Minibinder design against a Flavobacterium DUF6265 protein

This site asked a binder to cover exposed nonpolar side chains on a set of strands while also satisfying the acids, amides and loop backbone around them. Burying the nonpolar surface is generally favorable, but a polar group that gives up its water needs a new partner. The target was a DUF6265 domain-containing protein from Flavobacterium, and the binder had 85 residues. All structures and binding effects here were model predictions, and experiments might show something different.

Target sequence: MKLLAFLLVLMFFLGSCQNDTDGPNWLLGSWRNTTASMDAQEHWKKVDATVYEAESFILVQNDTVFHEHVDLVKTSKGWDYIVSVRGQNKEKPVSFSSTYIGKDSLVFENSKHDFPNRIVYKKIKADSLVATIFGTQNGKATSEIFPFKKIKP

Starting binder: EVVLEGIVLEAIDKVIKKHKIKYAKIIGGPPAIEVYDLNDNLVLKLYLFYKSNSTKKEIIKAVKKELEDKGYPVKIDEDVLKYVQ

In silico complex, binder last:
């Protein structure tokens, strides 16, 4: 029975060392930009353990005038933030790779672009987050901040 | 690039087809296109995604031309002028 007890301890230790690698579940839900004079919304859902999707809209007097789709896809090195615009003139997707995935913040980068070249999502509270886009303009740093509040059901 | 400017123009076209607009404005820090109604209210703001300064200049030129061809004034902010010269 001594060998069996040793094996149970080993399995217990290995199980406790494995982390749940679920994606950023705090992004899930519907969000409205609190500083825009426009109606700007972001809607996140989980497709599976490796894929999250977002639909982002700008509405003018109840008309959708701008629509982005985001695929957030787990890779061997982290997560890829893949943004494409929806409409009659579909664009090729632009991909940003994660450089940080934390409990309350996500950082995605694309060094091939001047603007944007970095996207940051930061959880403030359960019902508020800040998205920030960064880049350069003629070699100078620039950024724009988008605070979001969760839309209640 | 060319596809990016097409999407910006598509969004603006949707606004001007259903809403009376007064003018558009191209601003910097970071570059964006703003569309204003007859009461000077902002009705649309789109940030320009670009790889380089030459791509940015091409997008700004194309958007300005298309709006002016449709009869809409385009104002360019002074801080953007110094970046497109």

In the starting model, the binder's first helix laid I7 against target F66, V85 and E91, and V15 against target V65. Its third strand and the following loop, from L46 to K51, reached target F66, E144, F146 and the stretch from H113 to P116. Each variant was made from the best design so far, called the parent, and compared with it. Residues below belong to the binder unless identified as the target's.

1. Y to R at position 47 made the design far less likely to bind, by the model. On the third strand, Y47 had hydrogen bonded to target E144 and rested against both it and target F146. The variant could not be placed reliably on the target. Arginine can pair with glutamate, but it probably could not replace an aromatic ring that served a polar and a nonpolar neighbor together. The parent was kept.

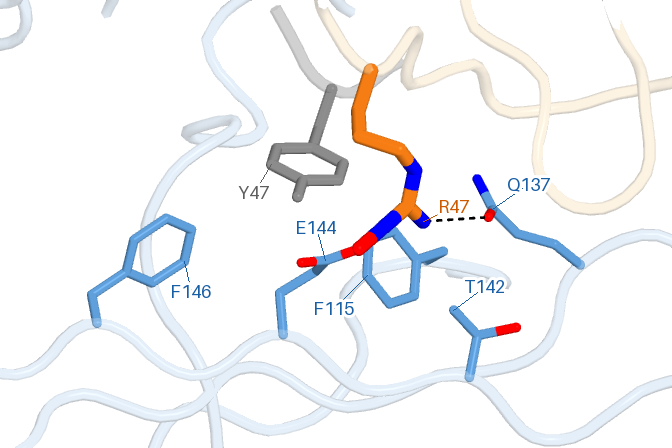
Y to R at position 47, with the old side chain gray, the new one orange, and target residues including E144 and F146 blue. Here and below, any dashes link polar atoms that lie close in one sampled model; only those that persist from model to model count as bonds in the text.

2. L to E at position 4 and H to L at position 19 together gave a better predicted binder. Position 4, in the first helix, only grazed target E91 before and after. In the loop beyond that helix, H19 had touched target V60 and Q61, whereas L19 kept only target V60. Leucine may be the better nonpolar match for valine, although neither edit was tested alone. Both were carried forward.

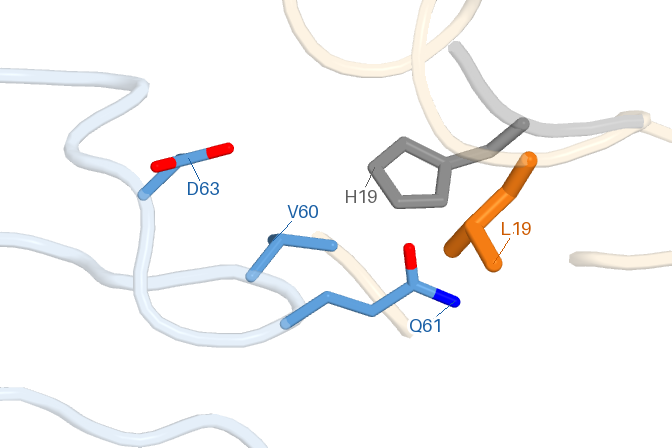
H to L at position 19, beside target V60, Q61 and D63.

3. P to F at position 30 left predicted binding essentially unchanged. The loop proline had lain against target F115, T142, S143 and E144. Phenylalanine kept all but target S143, and its backbone hydrogen bonded to target Q137. Elsewhere, L42 gained a backbone hydrogen bond with target M38 while Y50 lost its own with target D114, so gains and losses may have cancelled. The edit was not adopted.

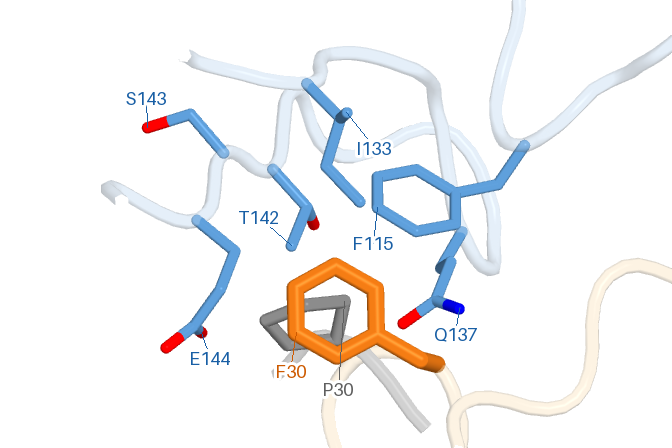
P to F at position 30, among target F115, Q137, T142, S143 and E144.

4. With E to S at position 10 and A to F at position 11, the modelled interaction got much weaker. E10 had reached from the first helix to hydrogen bond with the backbone of target Q88 and N89; the shorter serine made no lasting contact. F11 engaged target V65 and F66 more fully than alanine had, but L46 lost target F66. Lost hydrogen bonds, crowding by the ring, or both could have been responsible. Neither edit was kept.

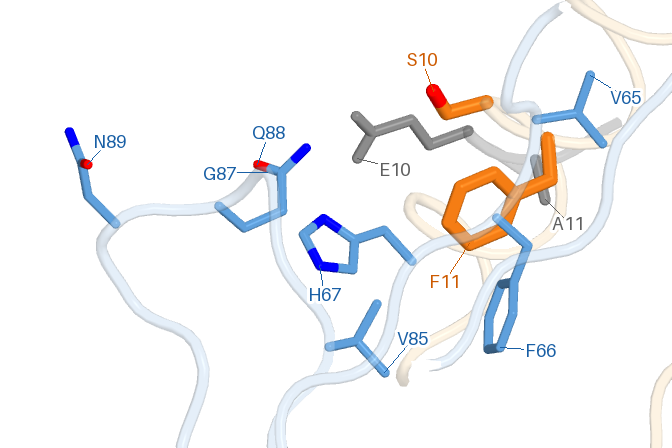
E to S at position 10 and A to F at position 11, near target V65, F66, Q88 and N89.

5. E to T at position 10, F to P at position 49 and K to L at position 51 produced a poorer predicted binder. T10 lost the target loop around Q88, and P49 only brushed target P116, where phenylalanine had been seated. L51 gave up lysine's contact with target H113 and its backbone hydrogen bond with target D114. Y50 also lost hydrogen bonds, suggesting a disturbed loop, though no single edit could be blamed. The parent stood.

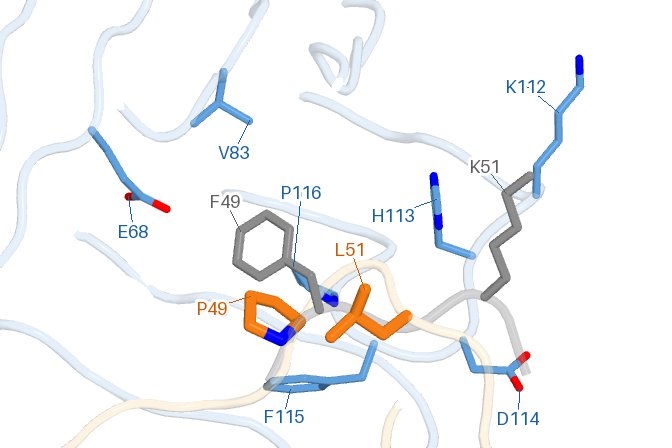
F to P at position 49 and K to L at position 51, near target H113, D114, F115 and P116.

6. K to T at position 18, L to Q at position 44 and L to D at position 46 made predicted binding far weaker. K18 had formed a salt bridge with target D63, while the strand leucines L44 and L46 had covered target I58 and F66, respectively. No dependable binding arrangement emerged. Removing the charge pair while turning polar groups toward a nonpolar patch plausibly explained this, and all three edits were dropped.

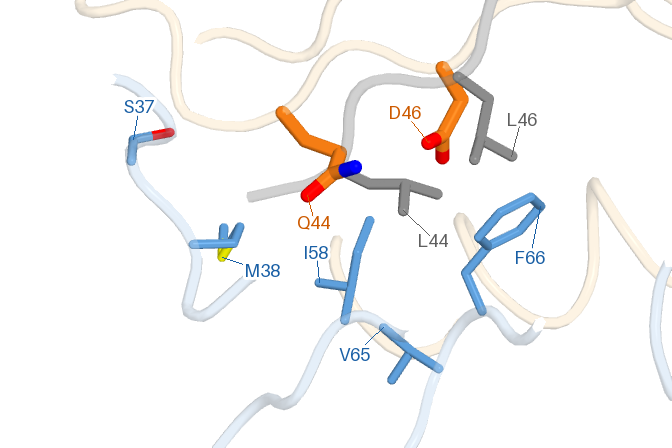
L to Q at position 44 and L to D at position 46, with target M38, I58, V65 and F66.

7. P to M at position 30 yielded a much poorer predicted binder. Proline had nestled between target F115 and the target strand from T142 to E144, but the variant's position on the target was uncertain. Because phenylalanine had been tolerated, neither added size nor loss of proline was a sufficient explanation. This spot may prefer a ring to a flexible chain. Proline stayed.

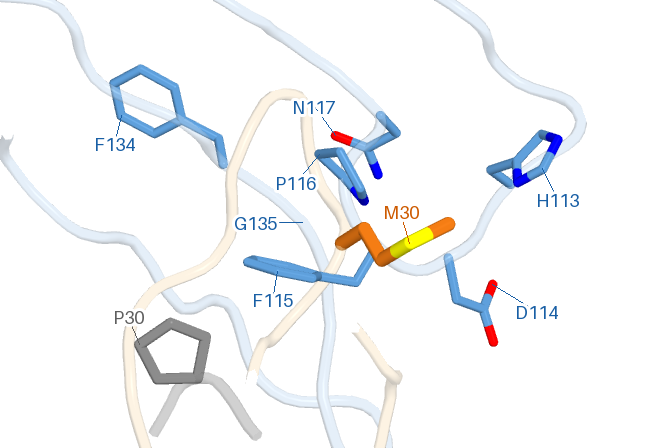
P to M at position 30, with the variant overlaid on the parent's pose near target F115, P116 and F134.

8. After L to Y at position 19, the design was less likely to bind, by the model. Tyrosine still met target V60, as leucine had, but L44 came away from target I58. The bulkier ring may have kept the neighboring nonpolar surfaces from closing together. Leucine was retained.

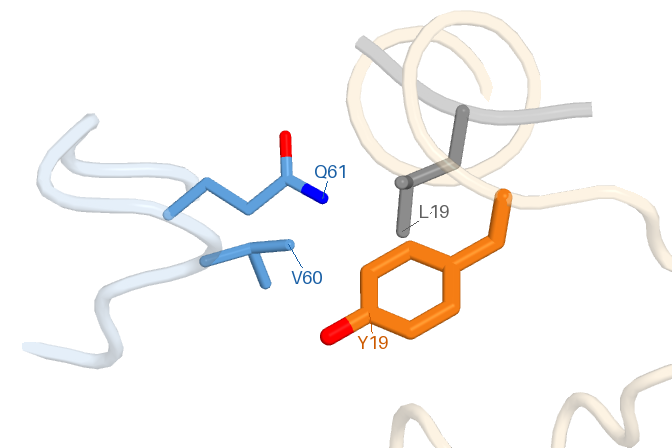
L to Y at position 19, next to target V60 and Q61.

9. E to D at position 10, L to D at position 19 and K to L at position 51 weakened the modelled interaction greatly. D10 no longer held the target loop around Q88, and D19 left target V60. The binder moved, with L51 now against target E91 and I7 parted from target V85 and E91. Aspartate was perhaps too short at position 10 and too polar at position 19, but the effects could not be separated. The variant was set aside.

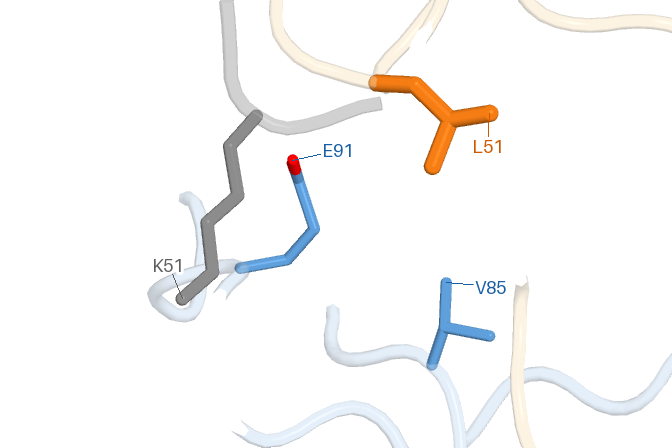
K to L at position 51, with the parent overlaid on the new pose near target V85 and E91.

10. K to T at position 56 made little difference to predicted binding. K56, in the second helix, had hydrogen bonded to target N138, whereas threonine only skimmed target Q137. Y83 also lost target N138, but N53 gained a hydrogen bond to that residue's backbone. These polar contacts seemed replaceable. The parent remained.

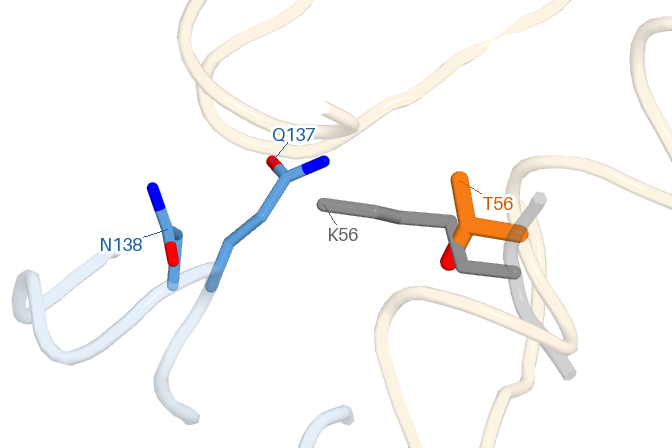
K to T at position 56, by target Q137 and N138.

11. The variant with V to A at position 15, K to L at position 51 and D to E at position 79 was much less likely to bind, by the model. Alanine scarcely reached target V65, which valine had covered. L51 lost target H113 and D114, and E79 lost a marginal loop contact with target Q137. The binder settled differently, drawing E10 away from target G87 and Q88. Loosening the helix and the position 51 loop together may have allowed that movement. None of the edits was kept.

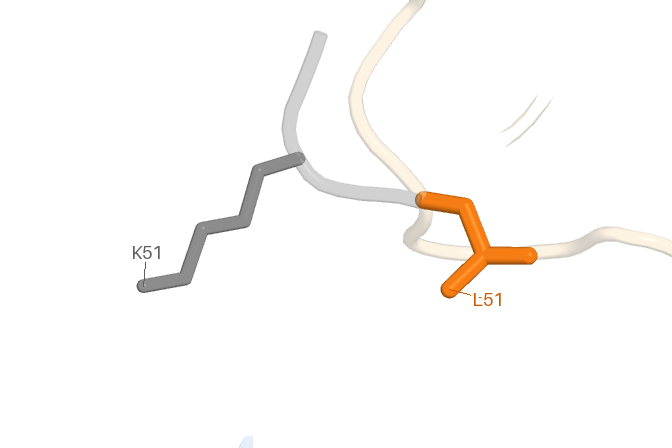
K to L at position 51, with the parent overlaid on the new pose and no target residue near enough to draw.

12. With K to M at position 45, predicted binding was far weaker. K45 had leaned on target M38 from the third strand, and the variant had no trustworthy placement. Methionine resembles lysine's nonpolar stem and might have been expected to suit that neighbor, so the contacts did not explain the result. The edit was discarded.

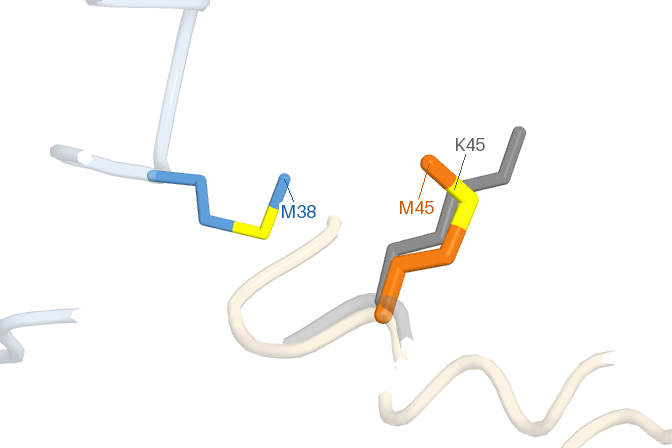
K to M at position 45, alongside target M38.

13. G to Y at position 29 and K to Q at position 51 made the modelled interaction weaker. The backbone of loop residue G29 had hydrogen bonded to target Q137; tyrosine lost that bond and hardly met target T142. Q51 did not hold target H113 or D114, and the binder shifted, costing I7 and E10 contacts. Glycine may have allowed a loop shape that tyrosine disfavored, though that edit was not isolated. The parent was unchanged.

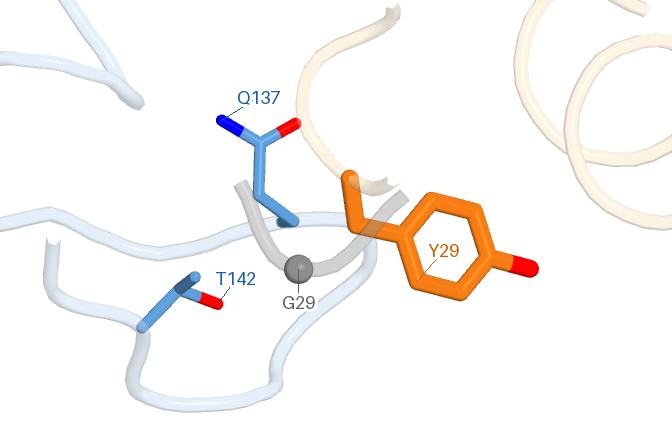
G to Y at position 29, near target Q137 and T142.

14. N to D at position 53 made the design more likely to bind, by the model. In the second helix, N53 had made only glancing contact with target D114 and N138. D53 sat close to target D114, where like charges would normally repel, so the contacts offered no clear reason for the gain. This variant became the parent.

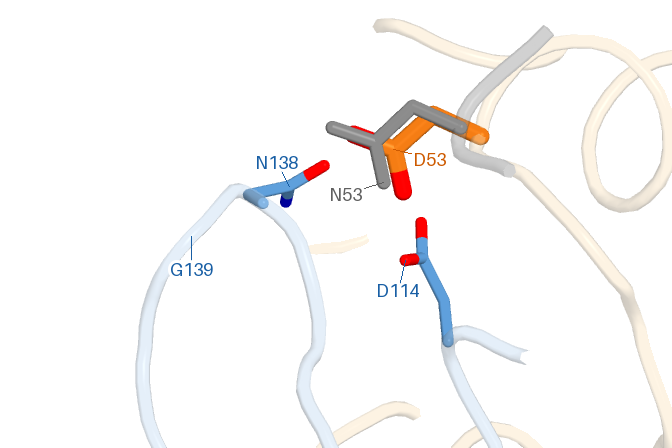
N to D at position 53, with target D114, N138 and G139.

15. K to G at position 51 gave a poorer predicted binder. Glycine lost both the contact with target H113 and the backbone hydrogen bond with target D114. F49 and Y50 found additional nonpolar neighbors, while P30 slipped off target T142 and S143. Glycine has the backbone atoms needed for that bond, so its flexibility or missing side chain probably left the loop less well positioned. The edit was not taken up.

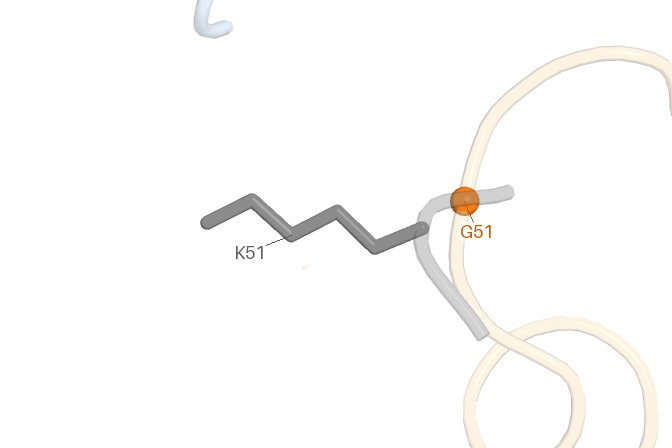
K to G at position 51, with the parent superposed on the new pose and no target residue within drawing range.

16. With K to V at position 45, K to N at position 51 and K to L at position 56, predicted binding was stronger. V45 still lay against target M38, and N51 preserved the contact with target H113 and the backbone bond with target D114. L56 and Y83 let go of target N138, but K82 hydrogen bonded to it, and the backbone of D79 bonded to target Q137. Valine's preference for strands and asparagine's ease in turns may have helped, though no edit could be credited alone. All three were carried forward.

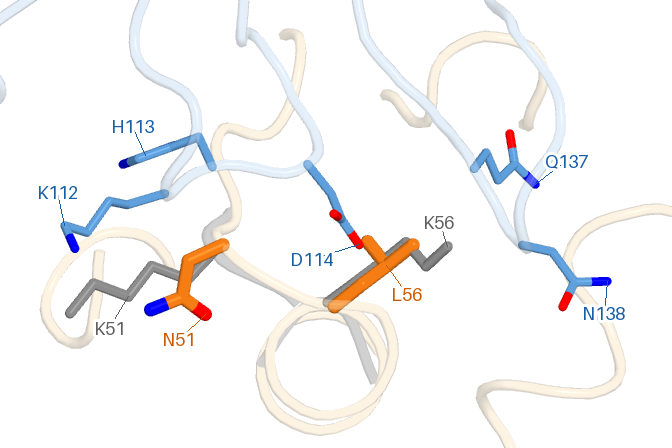
K to N at position 51 and K to L at position 56, near target H113, D114, Q137 and N138.

17. G to K at position 28, Y to R at position 50 and S to P at position 52 resulted in a far poorer predicted binder. G28 and S52 had been only lightly in touch with the target. Y50, however, had rested on target D114 and F115, paired with their backbones and hydrogen bonded to target H113 and T136. The model found no convincing arrangement for the variant. Losing tyrosine was a plausible cause, but replacing glycine or adding proline could also have distorted the loops. The parent was kept.

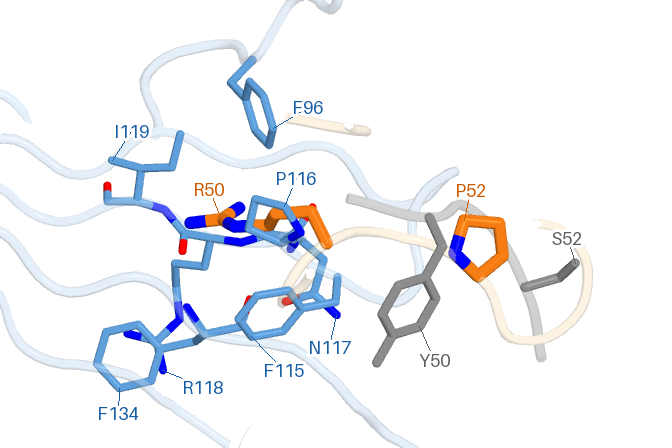
Y to R at position 50 and S to P at position 52, with the variant overlaid on the parent's pose near target F96, F115 and P116.

18. After E to F at position 10, Y to R at position 50 and D to N at position 53, the modelled interaction was much weaker. In the parent, E10, Y50 and D53 had hydrogen bonded to the target backbone at Q88, T136 and N138, respectively. The variant could not be positioned with any certainty. Arginine at position 50 was again suspect but again had company, since phenylalanine removed a hydrogen-bonding side chain and asparagine reversed an earlier gain. These edits were dropped.

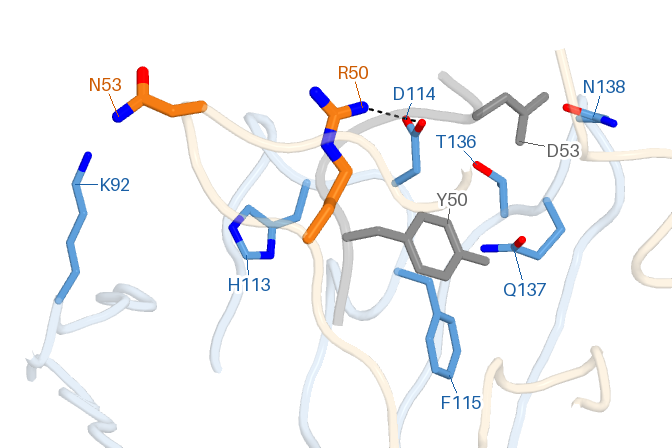
Y to R at position 50 and D to N at position 53, among target D114, F115, T136 and N138.

The best design was variant 16, a far better predicted binder than the start. It carried L to E at position 4, H to L at position 19, K to V at position 45, K to N at position 51, N to D at position 53 and K to L at position 56, and its interface was modelled with confidence.

Final binder: EVVEEGIVLEAIDKVIKKLKIKYAKIIGGPPAIEVYDLNDNLVLVLYLFYNSDSTLKEIIKAVKKELEDKGYPVKIDEDVLKYVQ

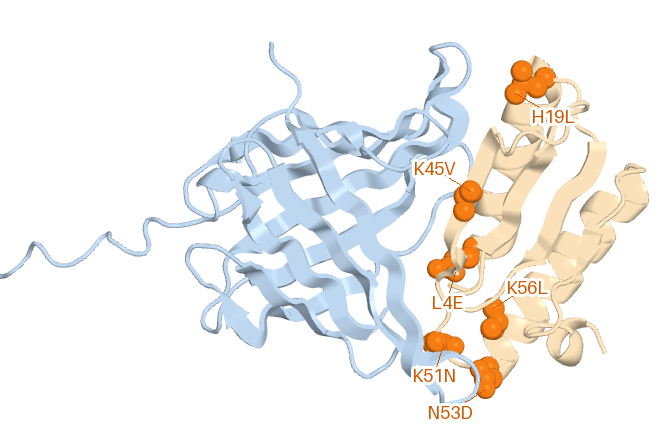
The final complex, with the target pale blue, the binder pale orange and side chains that differ from the start shown as orange spheres.

The predictions favored nonpolar cover for the target's hydrophobic patch: I7, A11 and L46 on target F66, V15 on target V65, L19 on target V60 and L44 on target I58. At its edges, the best design kept K18 paired with target D63 and a glutamate at position 10 reaching the backbone of target Q88. Much of this evidence came from combined edits or from contacts alone.

Across the rest of the site, the predictions favored tyrosine at position 47 against target E144 and F146, and aromatic residues at positions 49 and 50 beside target P116 and F115. Lysine or asparagine at position 51 preserved backbone pairing with target D114, which was lost in variants carrying leucine, glutamine or glycine. Position 30 accepted proline or phenylalanine, and position 45 lysine or valine. Aspartate was preferred to asparagine at position 53 despite the nearby acid, while position 56 did not need its lysine.

The single edits argued against methionine at position 30 or 45, arginine at 47, tyrosine at 19 and glycine at 51. Less directly, the combined edits argued against replacing E10 or Y50 and against putting polar side chains over the hydrophobic patch.